Client: The target is a hydrogenase maturation protease from bacteria, possibly one domain of it, and the binder is a minibinder of 91 residues.
Target sequence: MAVVGVGQELNGDDAAGVRVARALLKRQRAGSSDAPRPAPFSLLVVEAAHAPENCTGAVRRFAPDLVLVVDAAEMGDPPGTIRWLDWREAAGFDASTHTLSVSMLARYLIAELSCEVGVIGIQVQNTSLGAPVSPPVRRAIGSVCRGLTTLLLGVHAPSTPGEA
Starting binder sequence: SKIKEALELVKELLKQFKTNPTSFVEVLMYLFLEIVYVIDDDDDDDELDDFLDEVYEEFVEMYELWRKRRKKERKTRKKKKKKKKKKKKKK

Here is the predicted structure of the unmutated complex.
């Protein structure tokens, strides 16, 4: 399995996918054998940033059976809303800033690997250059990372962020 | 409770996945959203930890089932491709 974080860190909430991937990678590297049973799969986590096409070689060599993309999107929801997106159609995520790049990546990987691809979208509030990540999006990043840690690493996230 | 309701949904998802082939990315979507829903409630107790352990075990079981189905599907496609190639040669 592979997780690919997409986004521009300089543009406020557009960093969300990259920050999820970074946080998940830290948990993977700090990981232990505390999981109730070993995962039957290997996990690759990639911070693809603003250029997801640059990770295609690494992802292809890893040959995952499933790829999850985490992307910031304008979805018309309250800020920090987490949704599963249909990458096949532009109307699926209302012209996300990365719609073309994510769609092209997904089509390439499916053609090369016969894998499945899913996209996790996080509703942005502010994507201005130099803006910080907004509080609702920061909470969503935490929630997405905790959910993926549970499912893909088999370990629990701490209940308070400062205790990890 | 949210945890009890979420656990019932996870069990139903496993039952449906065993009886009807669905895409595994859809399975992952439902499991992921249930976890996020339960976590987002800010409740932190031993019931949450037990729930998360159980969801992980169910996810691993569904993943293994999906891999077996994929192997079967690849075999079927290879057989159809061979039949198609033989058909062209008989021209």
């Amino acid at each position: 399995m592979a997780v690919v974080g997409v986004g521009q860190e300089l543009n406020g909430d557009d960093a969300a996918g990259v920050r999820v991937a970074r946080a998940l990678l830290k948990r993977q590297r700090a990981g232990s054998s505390d999981a109730p049973r070993p995962a039957p799969f290997s996990l690759l986590v990639v911070e693809a940033a603003h250029a997801p096409e640059n990770c295609t070689g690494a992802v292809r060599r890893f040959a995952p059976d499933l790829v999850l993309v985490v992307d910031a999107a304008e979805m018309g929801d309250p800020p920090g809303t987490i949704r599963w997106l249909d990458w096949r159609e532009a109307a699926g995520f209302d012209a996300s800033t990365h719609t073309l790049s994510v769609s092209m990546l997904a089509r390439y990987l499916i053609a090369e690997l016969s894998c499945e691809v899913g996209v996790i979208g996080i509703q942005v509030q502010n994507t201005s250059l130099g803006a910080p990540v907004s509080p609702p999006v920061r909470r969503a990043i935490g929630s997405v990372c905790r959910g993926l840690t549970t499912l893909l690493l088999g370990v629990h996230a701490p209940s308070t962020p400062g205790e990890a | 409770s949210k945890i009890k309701e979420a656990l019932e949904l996870v069990k139903e998802l496993l039952k449906q996945f065993k009886t009807n082939p669905t895409s595994f990315v859809e399975v992952l979507m439902y499991l992921f959203l249930e976890i996020v829903y339960v976590i987002d409630d800010d409740d932190d107790d031993d019931e949450l930890d037990d729930f998360l352990d159980e969801v992980y075990e169910e996810f691993v079981e569904m993943y293994e089932l999906w891999r077996k189905r994929r192997k079967k599907e690849r075999k079927t496609r290879k057989k159809k491709k061979k039949k198609k190639k033989k058909k062209k040669k008989k021209k």
How does the starting design sit?

Consultant: It lays its second and third helices on the target. From the second, V25 and L28 pack on the target's L66, M29 on its W84, F32 among its I82, I120, V144, G147 and L148, and I35 on its T150 and L151. From the third, F59 packs on the target's M1, F41, L151 and L152, while Y63 packs on M1, P40, F41 and D65 and also hydrogen-bonds to D65. All of this, structures and rankings alike, is computed; no measurement confirms which way any edit shifts binding.

Client: The first step makes three edits: D to F at position 40, L to F at position 52 and Y to D at position 63. What happens?

Consultant: In the starting design D40 only grazes the target's S143, L52 packs on its T150 and H156, and Y63 holds the contacts just described. The step ranks far worse, so the starting design remains the working design. The new side chains have no reliable predicted placement, so there are no contacts to compare. Perhaps D63 hurts by removing an aromatic ring and bringing negative charge towards the target's D65, but the three edits can't be separated.

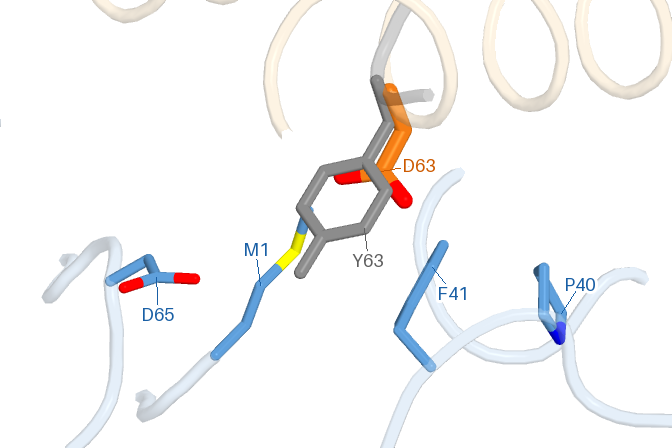
The binder's Y to D edit at position 63, with the old side chain gray, the new one orange and the target's M1, P40, F41 and D65 blue. Dashes in these pictures mark polar contacts in a single prediction; the description keeps to bonds found in a majority of the models.

Client: Next come M to K at position 29 and Y to H at position 56.

Consultant: M29 packs on the target's W84. Y56 hydrogen-bonds to the backbone of the target's R37 and A39 and packs on its L151 and G154. This step ranks better, and both edits are carried forward. K29 still packs on W84, while H56 now hydrogen-bonds to the backbone of L151 and packs on L153 and G154. Both positions evidently tolerate a polar side chain, but the contacts don't show which edit helps, or why.

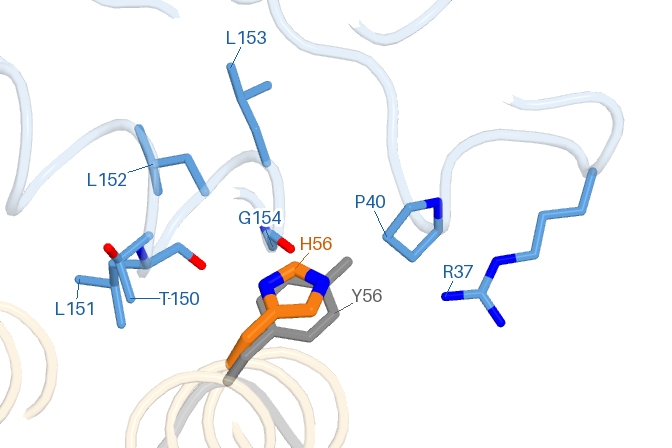
The binder's Y to H edit at position 56, shown with the target's R37, P40, T150, L151, L152, L153 and G154.

Client: Now I to Y at position 35, V to Y at position 60 and R to H at position 67.

Consultant: I35 packs on the target's T150 and L151, V60 on its P40 and F41, and R67 forms a salt bridge with its D65. Together the edits rank worse, and the working design is unchanged. Y35 packs on R146, G147 and T150 instead, Y60 spreads over R37, A39, P40 and F41, and H67 keeps only a hydrogen bond to D65. One possible cost is the weaker charge pairing at 67; the extra contact from Y60 doesn't make up the difference.

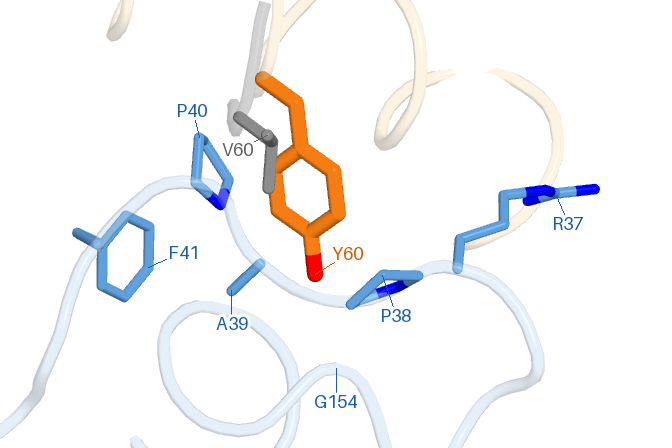
The binder's V to Y edit at position 60, shown with the target's R37, P38, A39, P40, F41 and G154.

Client: What about F to R at position 32, R to N at position 67 and R to Q at position 74?

Consultant: F32 now packs on the target's W84, I120, V144, G147 and L148. R67 has its salt bridge with D65, and R74 hydrogen-bonds to the backbone of L113. The result ranks far worse and is set aside. R32 packs only on I82, N67 hydrogen-bonds to D65, and Q74 just brushes S114. A likely contributor is the charged R32 replacing an aromatic ring in a greasy pocket, though it shares the step with two other edits.

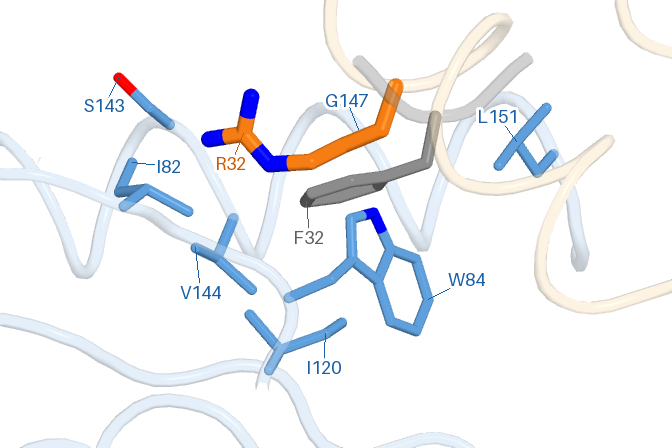
The binder's F to R edit at position 32, shown with the target's I82, W84, I120, S143, V144, G147 and L151.

Client: And D to N at both position 40 and position 53?

Consultant: D40 hydrogen-bonds to the target's S143; D53 hydrogen-bonds to its H156 and packs on it. The predictions put this step about level with the working design, which stays. N40 keeps the bond to S143, whereas N53 has no steady contact. The D53 contact with H156 may therefore count for little.

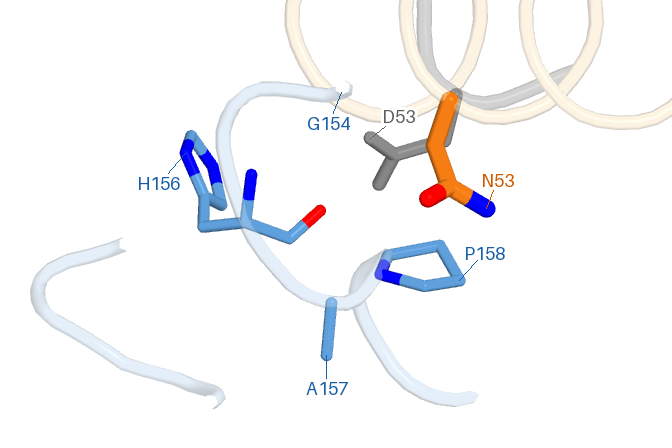
The binder's D to N edit at position 53, shown with the target's G154, H156, A157 and P158.

Client: Then I to E at position 39, E to Y at position 64 and R to F at position 70.

Consultant: I39 packs on the target's R146, E64 only skims its P40 and F41, and R70 packs on D65 and hydrogen-bonds to the backbone of S114. The trio ranks worse and isn't kept. E39 hydrogen-bonds to T150, Y64 packs on P40 and hydrogen-bonds to its backbone, and F70 packs on D65, S114 and C115. On paper that is no poorer a set of contacts, so they don't explain the drop.

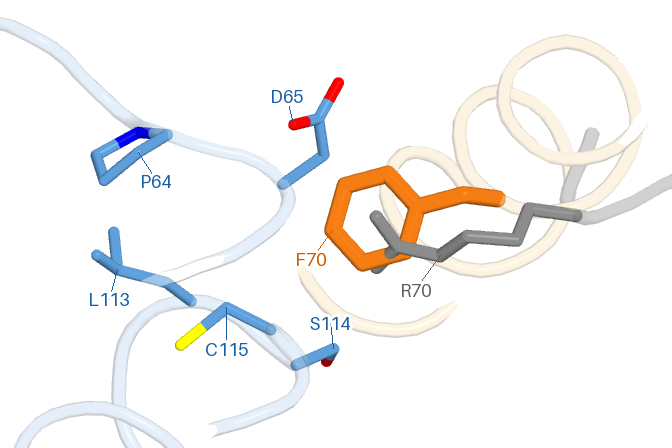
The binder's R to F edit at position 70, shown with the target's P64, D65, L113, S114 and C115.

Client: Next, I to H at position 35, F to M at position 59 and W to K at position 66.

Consultant: I35 packs on the target's T150 and L151, F59 on its M1, F41, L151 and L152, and W66 on its D65, L66 and E116. With all three replaced, the design ranks far worse, and the working design stands. H35 and K66 have no steady contact, and M59 keeps only L151. The probable reason is the loss of greasy and aromatic surface, shared among the three edits.

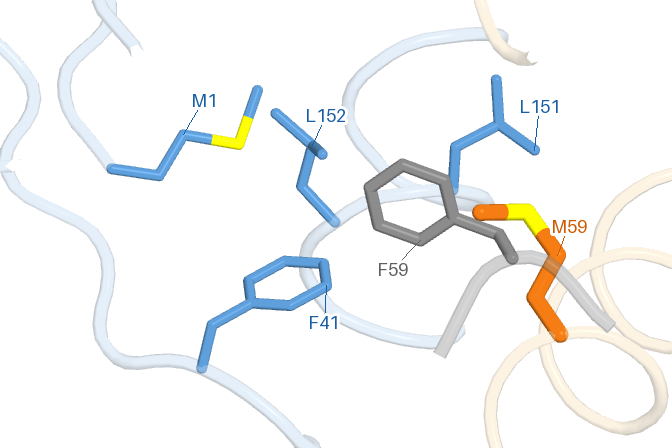
The binder's F to M edit at position 59, shown with the target's M1, F41, L151 and L152.

Client: How about D to A at position 49 with R to K at position 70?

Consultant: D49 hydrogen-bonds to the target's H156 and packs on it; R70 packs on D65 and hydrogen-bonds to the backbone of S114. There is no real change in rank, so neither edit is adopted. A49 and K70 both lack steady contacts. These two polar contacts may matter little to predicted binding.

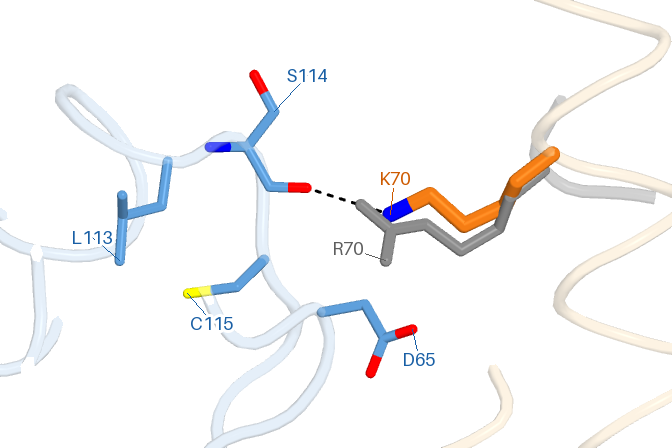
The binder's R to K edit at position 70, shown with the target's D65, L113, S114 and C115.

Client: Now I to P at position 39, F to Y at position 59 and Y to K at position 63.

Consultant: I39 packs on the target's R146, F59 on its M1, F41, L151 and L152, and Y63 on its M1, F41 and D65, with a hydrogen bond to D65. Far worse is the ranking here, and the edits are dropped. The binder shifts on the target: P39 has no steady contact, Y59 packs on M1, F41 and D65 and hydrogen-bonds to D65, and K63 hardly meets D65. Proline generally disrupts a helix, which may contribute, as may the lost ring at 63.

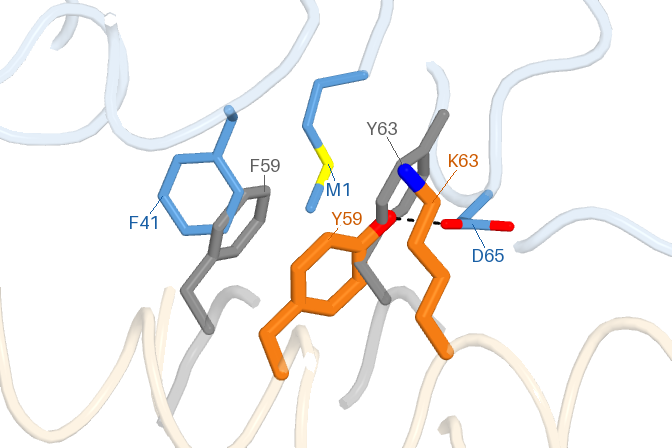
The binder's F to Y edit at position 59 and Y to K edit at position 63, with the old binder laid onto the new pose and the target's M1, F41 and D65 drawn.

Client: What of L to M at position 28 and R to Y at position 70?

Consultant: L28 packs on the target's L66, W84 and L151, and R70 has its contacts with D65 and the S114 backbone. The pair ranks about the same, and the working design holds. M28 packs on M1, L66, L68 and W84, while Y70 only skims L113, S114 and C115. M is greasy like L, which probably explains why 28 accepts it.

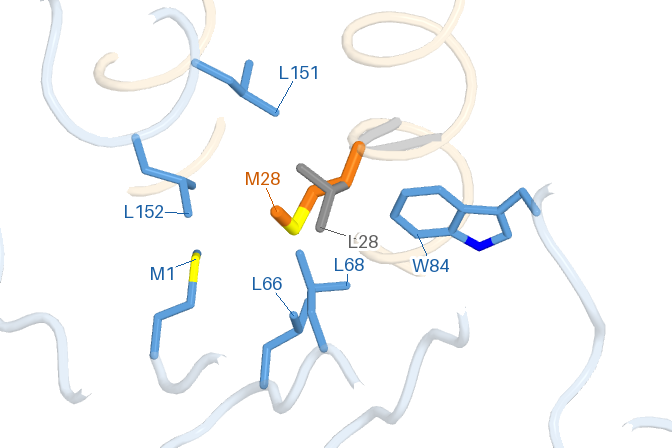
The binder's L to M edit at position 28, shown with the target's M1, L66, L68, W84, L151 and L152.

Client: And V to T at position 25 with D to N at position 49?

Consultant: V25 packs on the target's L66 and W84, and its backbone hydrogen-bonds to E116. D49 hydrogen-bonds to H156 and packs on it. Again the ranking barely moves, and nothing is carried forward. T25 keeps the backbone bond and packs on E116 and V117; N49 keeps both its contacts. T is close to V in size, so the swap is plausibly mild.

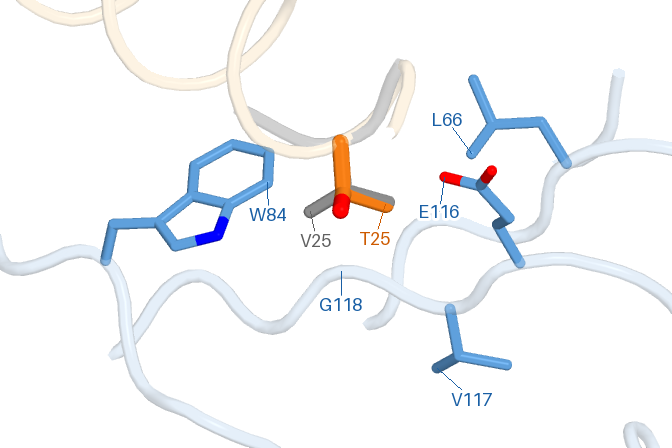
The binder's V to T edit at position 25, shown with the target's L66, W84, E116, V117 and G118.

Client: Position 25 again, this time V to K, along with V to N at position 36 and Y to F at position 63.

Consultant: V25 has the contacts just listed, V36 lightly touches the target's I82 and S143, and Y63 packs on M1, F41 and D65 and hydrogen-bonds to D65. This combination ranks worse and is not kept. K25 retains the backbone bond to E116 and adds a side-chain hydrogen bond to the backbone of V117, but loses its packing on L66 and W84. N36 merely grazes S143 and G147, and F63 packs on M1 and F41 without the bond to D65. A charged side chain may suit the greasy patch beside 25 poorly, though the other edits could share the blame.

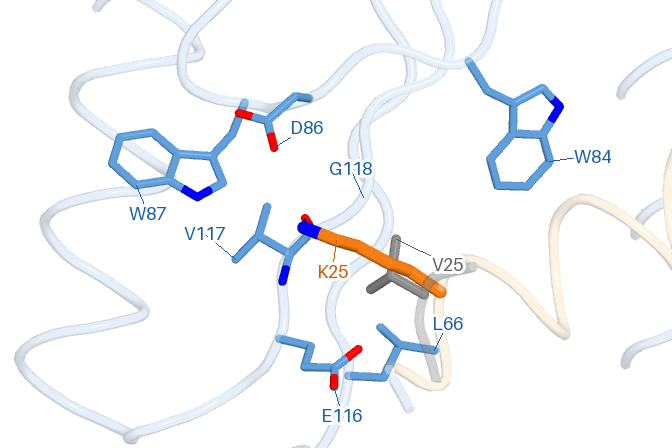
The binder's V to K edit at position 25, shown with the target's L66, W84, D86, W87, E116, V117 and G118.

Client: Next, Y to W at position 63 and R to F at position 74.

Consultant: Y63 has the same contacts as before, and R74 hydrogen-bonds to the backbone of the target's L113. The step ranks level with the working design, which is retained. W63 packs on M1, F41 and L66 but gives up the hydrogen bond to D65; F74 has no steady contact. Keeping a large aromatic ring at 63 may be what holds the ranking steady.

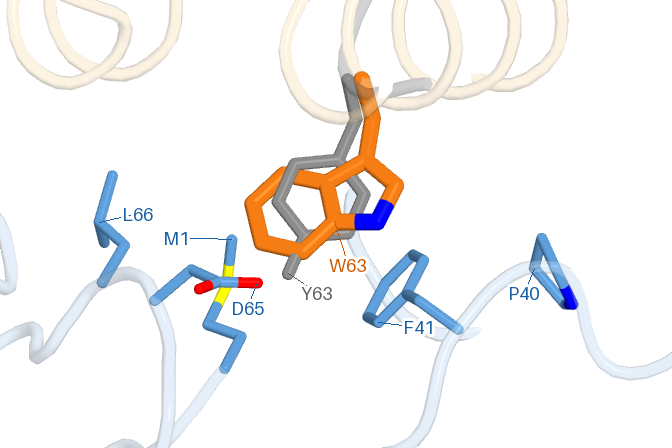
The binder's Y to W edit at position 63, shown with the target's M1, P40, F41, D65 and L66.

Client: Then L to I at position 28, L to Y at position 31 and I to A at position 35.

Consultant: L28 packs on the target's L66, W84 and L151, L31 on L151, and I35 on T150 and L151. As a set they rank worse, and the working design is untouched. I28 packs on L66, L68 and W84, Y31 still packs on L151, and A35 scarcely reaches T150. The small A35 probably leaves too little greasy surface, but the step doesn't isolate it.

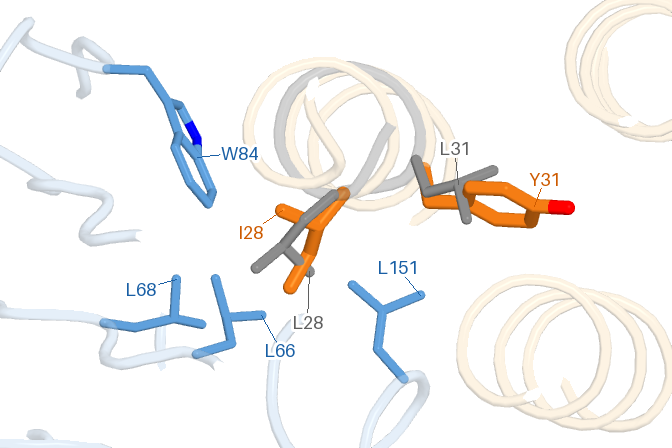
The binder's L to I edit at position 28 and L to Y edit at position 31, shown with the target's L66, L68, W84 and L151.

Client: What do S to L at position 23, F to Y at position 59 and R to N at position 67 do?

Consultant: S23 grazes the target's E116, F59 packs on M1, F41, L151 and L152, and R67 has its salt bridge with D65. The design ranks worse with these edits, so they are left out. The binder shifts again: L23 has no steady contact, Y59 packs only on F41 and L151, and N67 just touches D65. N has no charge to pair with D65, a plausible part of the loss.

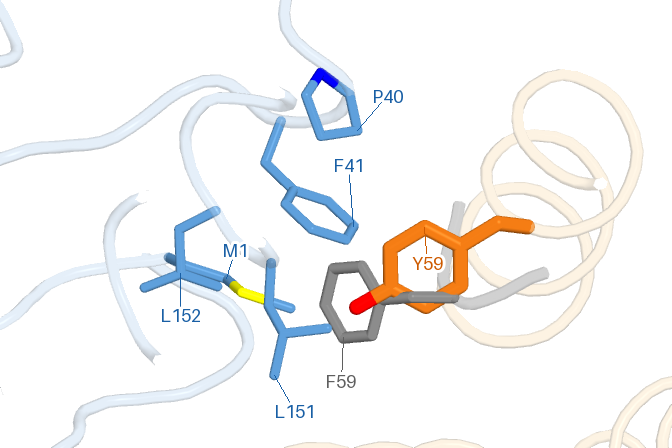
The binder's F to Y edit at position 59, shown with the target's M1, P40, F41, L151 and L152.

Client: Now V to L at position 25, F to A at position 32 and I to M at position 35.

Consultant: V25 packs on the target's L66 and W84 with its backbone bonded to E116, F32 fills the pocket around W84, I120, V144, G147 and L148, and I35 packs on T150 and L151. The step ranks far worse and goes no further. L25 packs on L66, V117 and G118 but loses the backbone bond, M35 packs on G147, T150 and L151, and A32 only brushes W84 and L151. Losing the bulk of F32 is the likeliest cause, though not an isolated one.

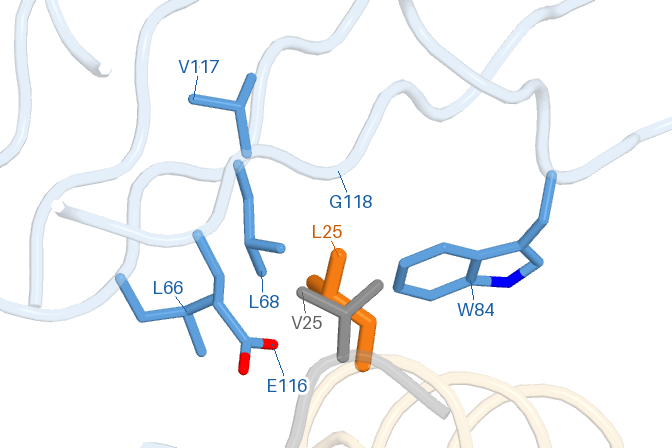
The binder's V to L edit at position 25, shown with the target's L66, L68, W84, E116, V117 and G118.

Client: Next are P to D at position 21, I to V at position 35 and D to E at position 40.

Consultant: P21 has no steady contact, I35 packs on the target's T150 and L151, and D40 hydrogen-bonds to S143. Here the design ranks better, and all three edits join the working design. D21 still touches nothing steadily, V35 packs on T150, and E40 both hydrogen-bonds to S143 and packs on it. F32 also gains L151, while F24 and V25 lose their backbone bonds to E116. The longer E40 may help by meeting S143 more fully, but credit belongs to the set.

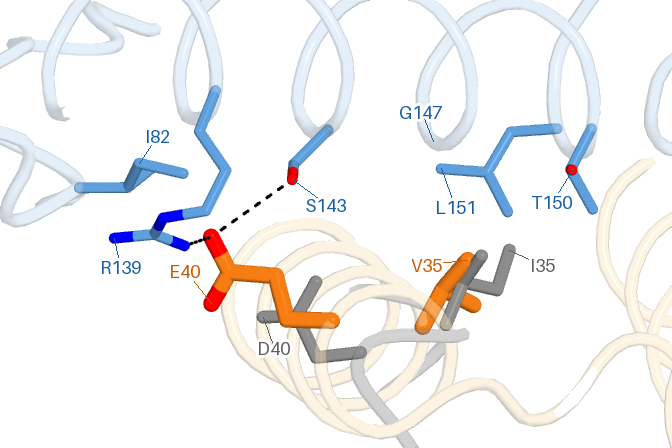
The binder's I to V edit at position 35 and D to E edit at position 40, shown with the target's I82, R139, S143, G147, T150 and L151.

Client: And L to H at position 31, D to S at position 49 and R to K at position 70?

Consultant: L31 packs on the target's L151, D49 has no steady contact in this working design, and R70 hydrogen-bonds to the backbone of S114. The step ranks worse, so the working design stays. H31 still packs on L151, S49 grazes H156, and K70 keeps the bond to S114. Elsewhere, E40 loses its contacts with S143 and F32 loses L151. A polar H31 against greasy L151 may be part of it.

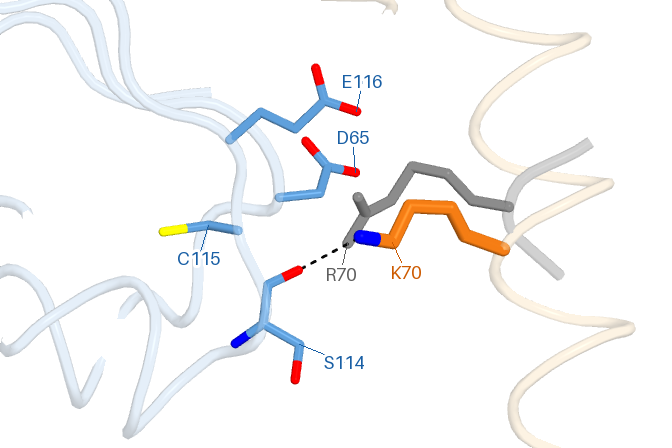
The binder's R to K edit at position 70, shown with the target's D65, S114, C115 and E116.

Client: Which design is the overall best?

Consultant: It is the working design with K29, H56, D21, V35 and E40, which is predicted to bind better than the start.
Final binder sequence: SKIKEALELVKELLKQFKTNDTSFVEVLKYLFLEVVYVIEDDDDDDELDDFLDEVHEEFVEMYELWRKRRKKERKTRKKKKKKKKKKKKKK

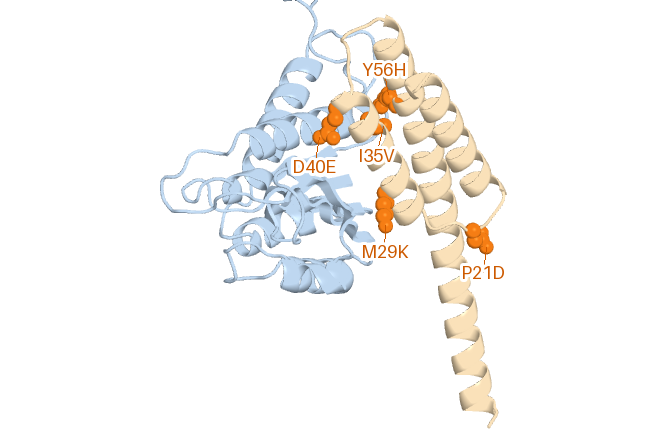
The whole final complex, with the target pale blue, the binder pale orange and the side chains that differ from the start shown as orange spheres.

Client: So what does this target want from a binder?

Consultant: The predictions favor a greasy, partly aromatic core with selected polar contacts around it. F32 is central: both steps that replace it, with R or A, rank far worse, though always in company. F59 looks similar, since neither M nor Y ranks well there. Position 63 favors a large aromatic: W holds level, F ranks worse in a mixed step, and D and K fall far behind. W66 is best kept, on the evidence of one mixed step.

On the second helix, 28 accepts L or M, and 25 accepts V or T, while K and L at 25 sit in losing steps. Position 35 favors a modest greasy side chain such as I or V; Y, H, A and M all appear in steps that lose. L31 and I39 are safer left alone, and proline at 39 is best avoided.

Among polar positions, R67 suits the target's acidic D65, and H or N there never ranks well. E40 suits S143, and H56 and K29 come with a gain, though none of these is proven alone. Positions 49, 53 and 70 look more forgiving, with mixed results at 49 and 70. What to avoid, then, is charge or lost bulk in the greasy core, and negative charge facing D65.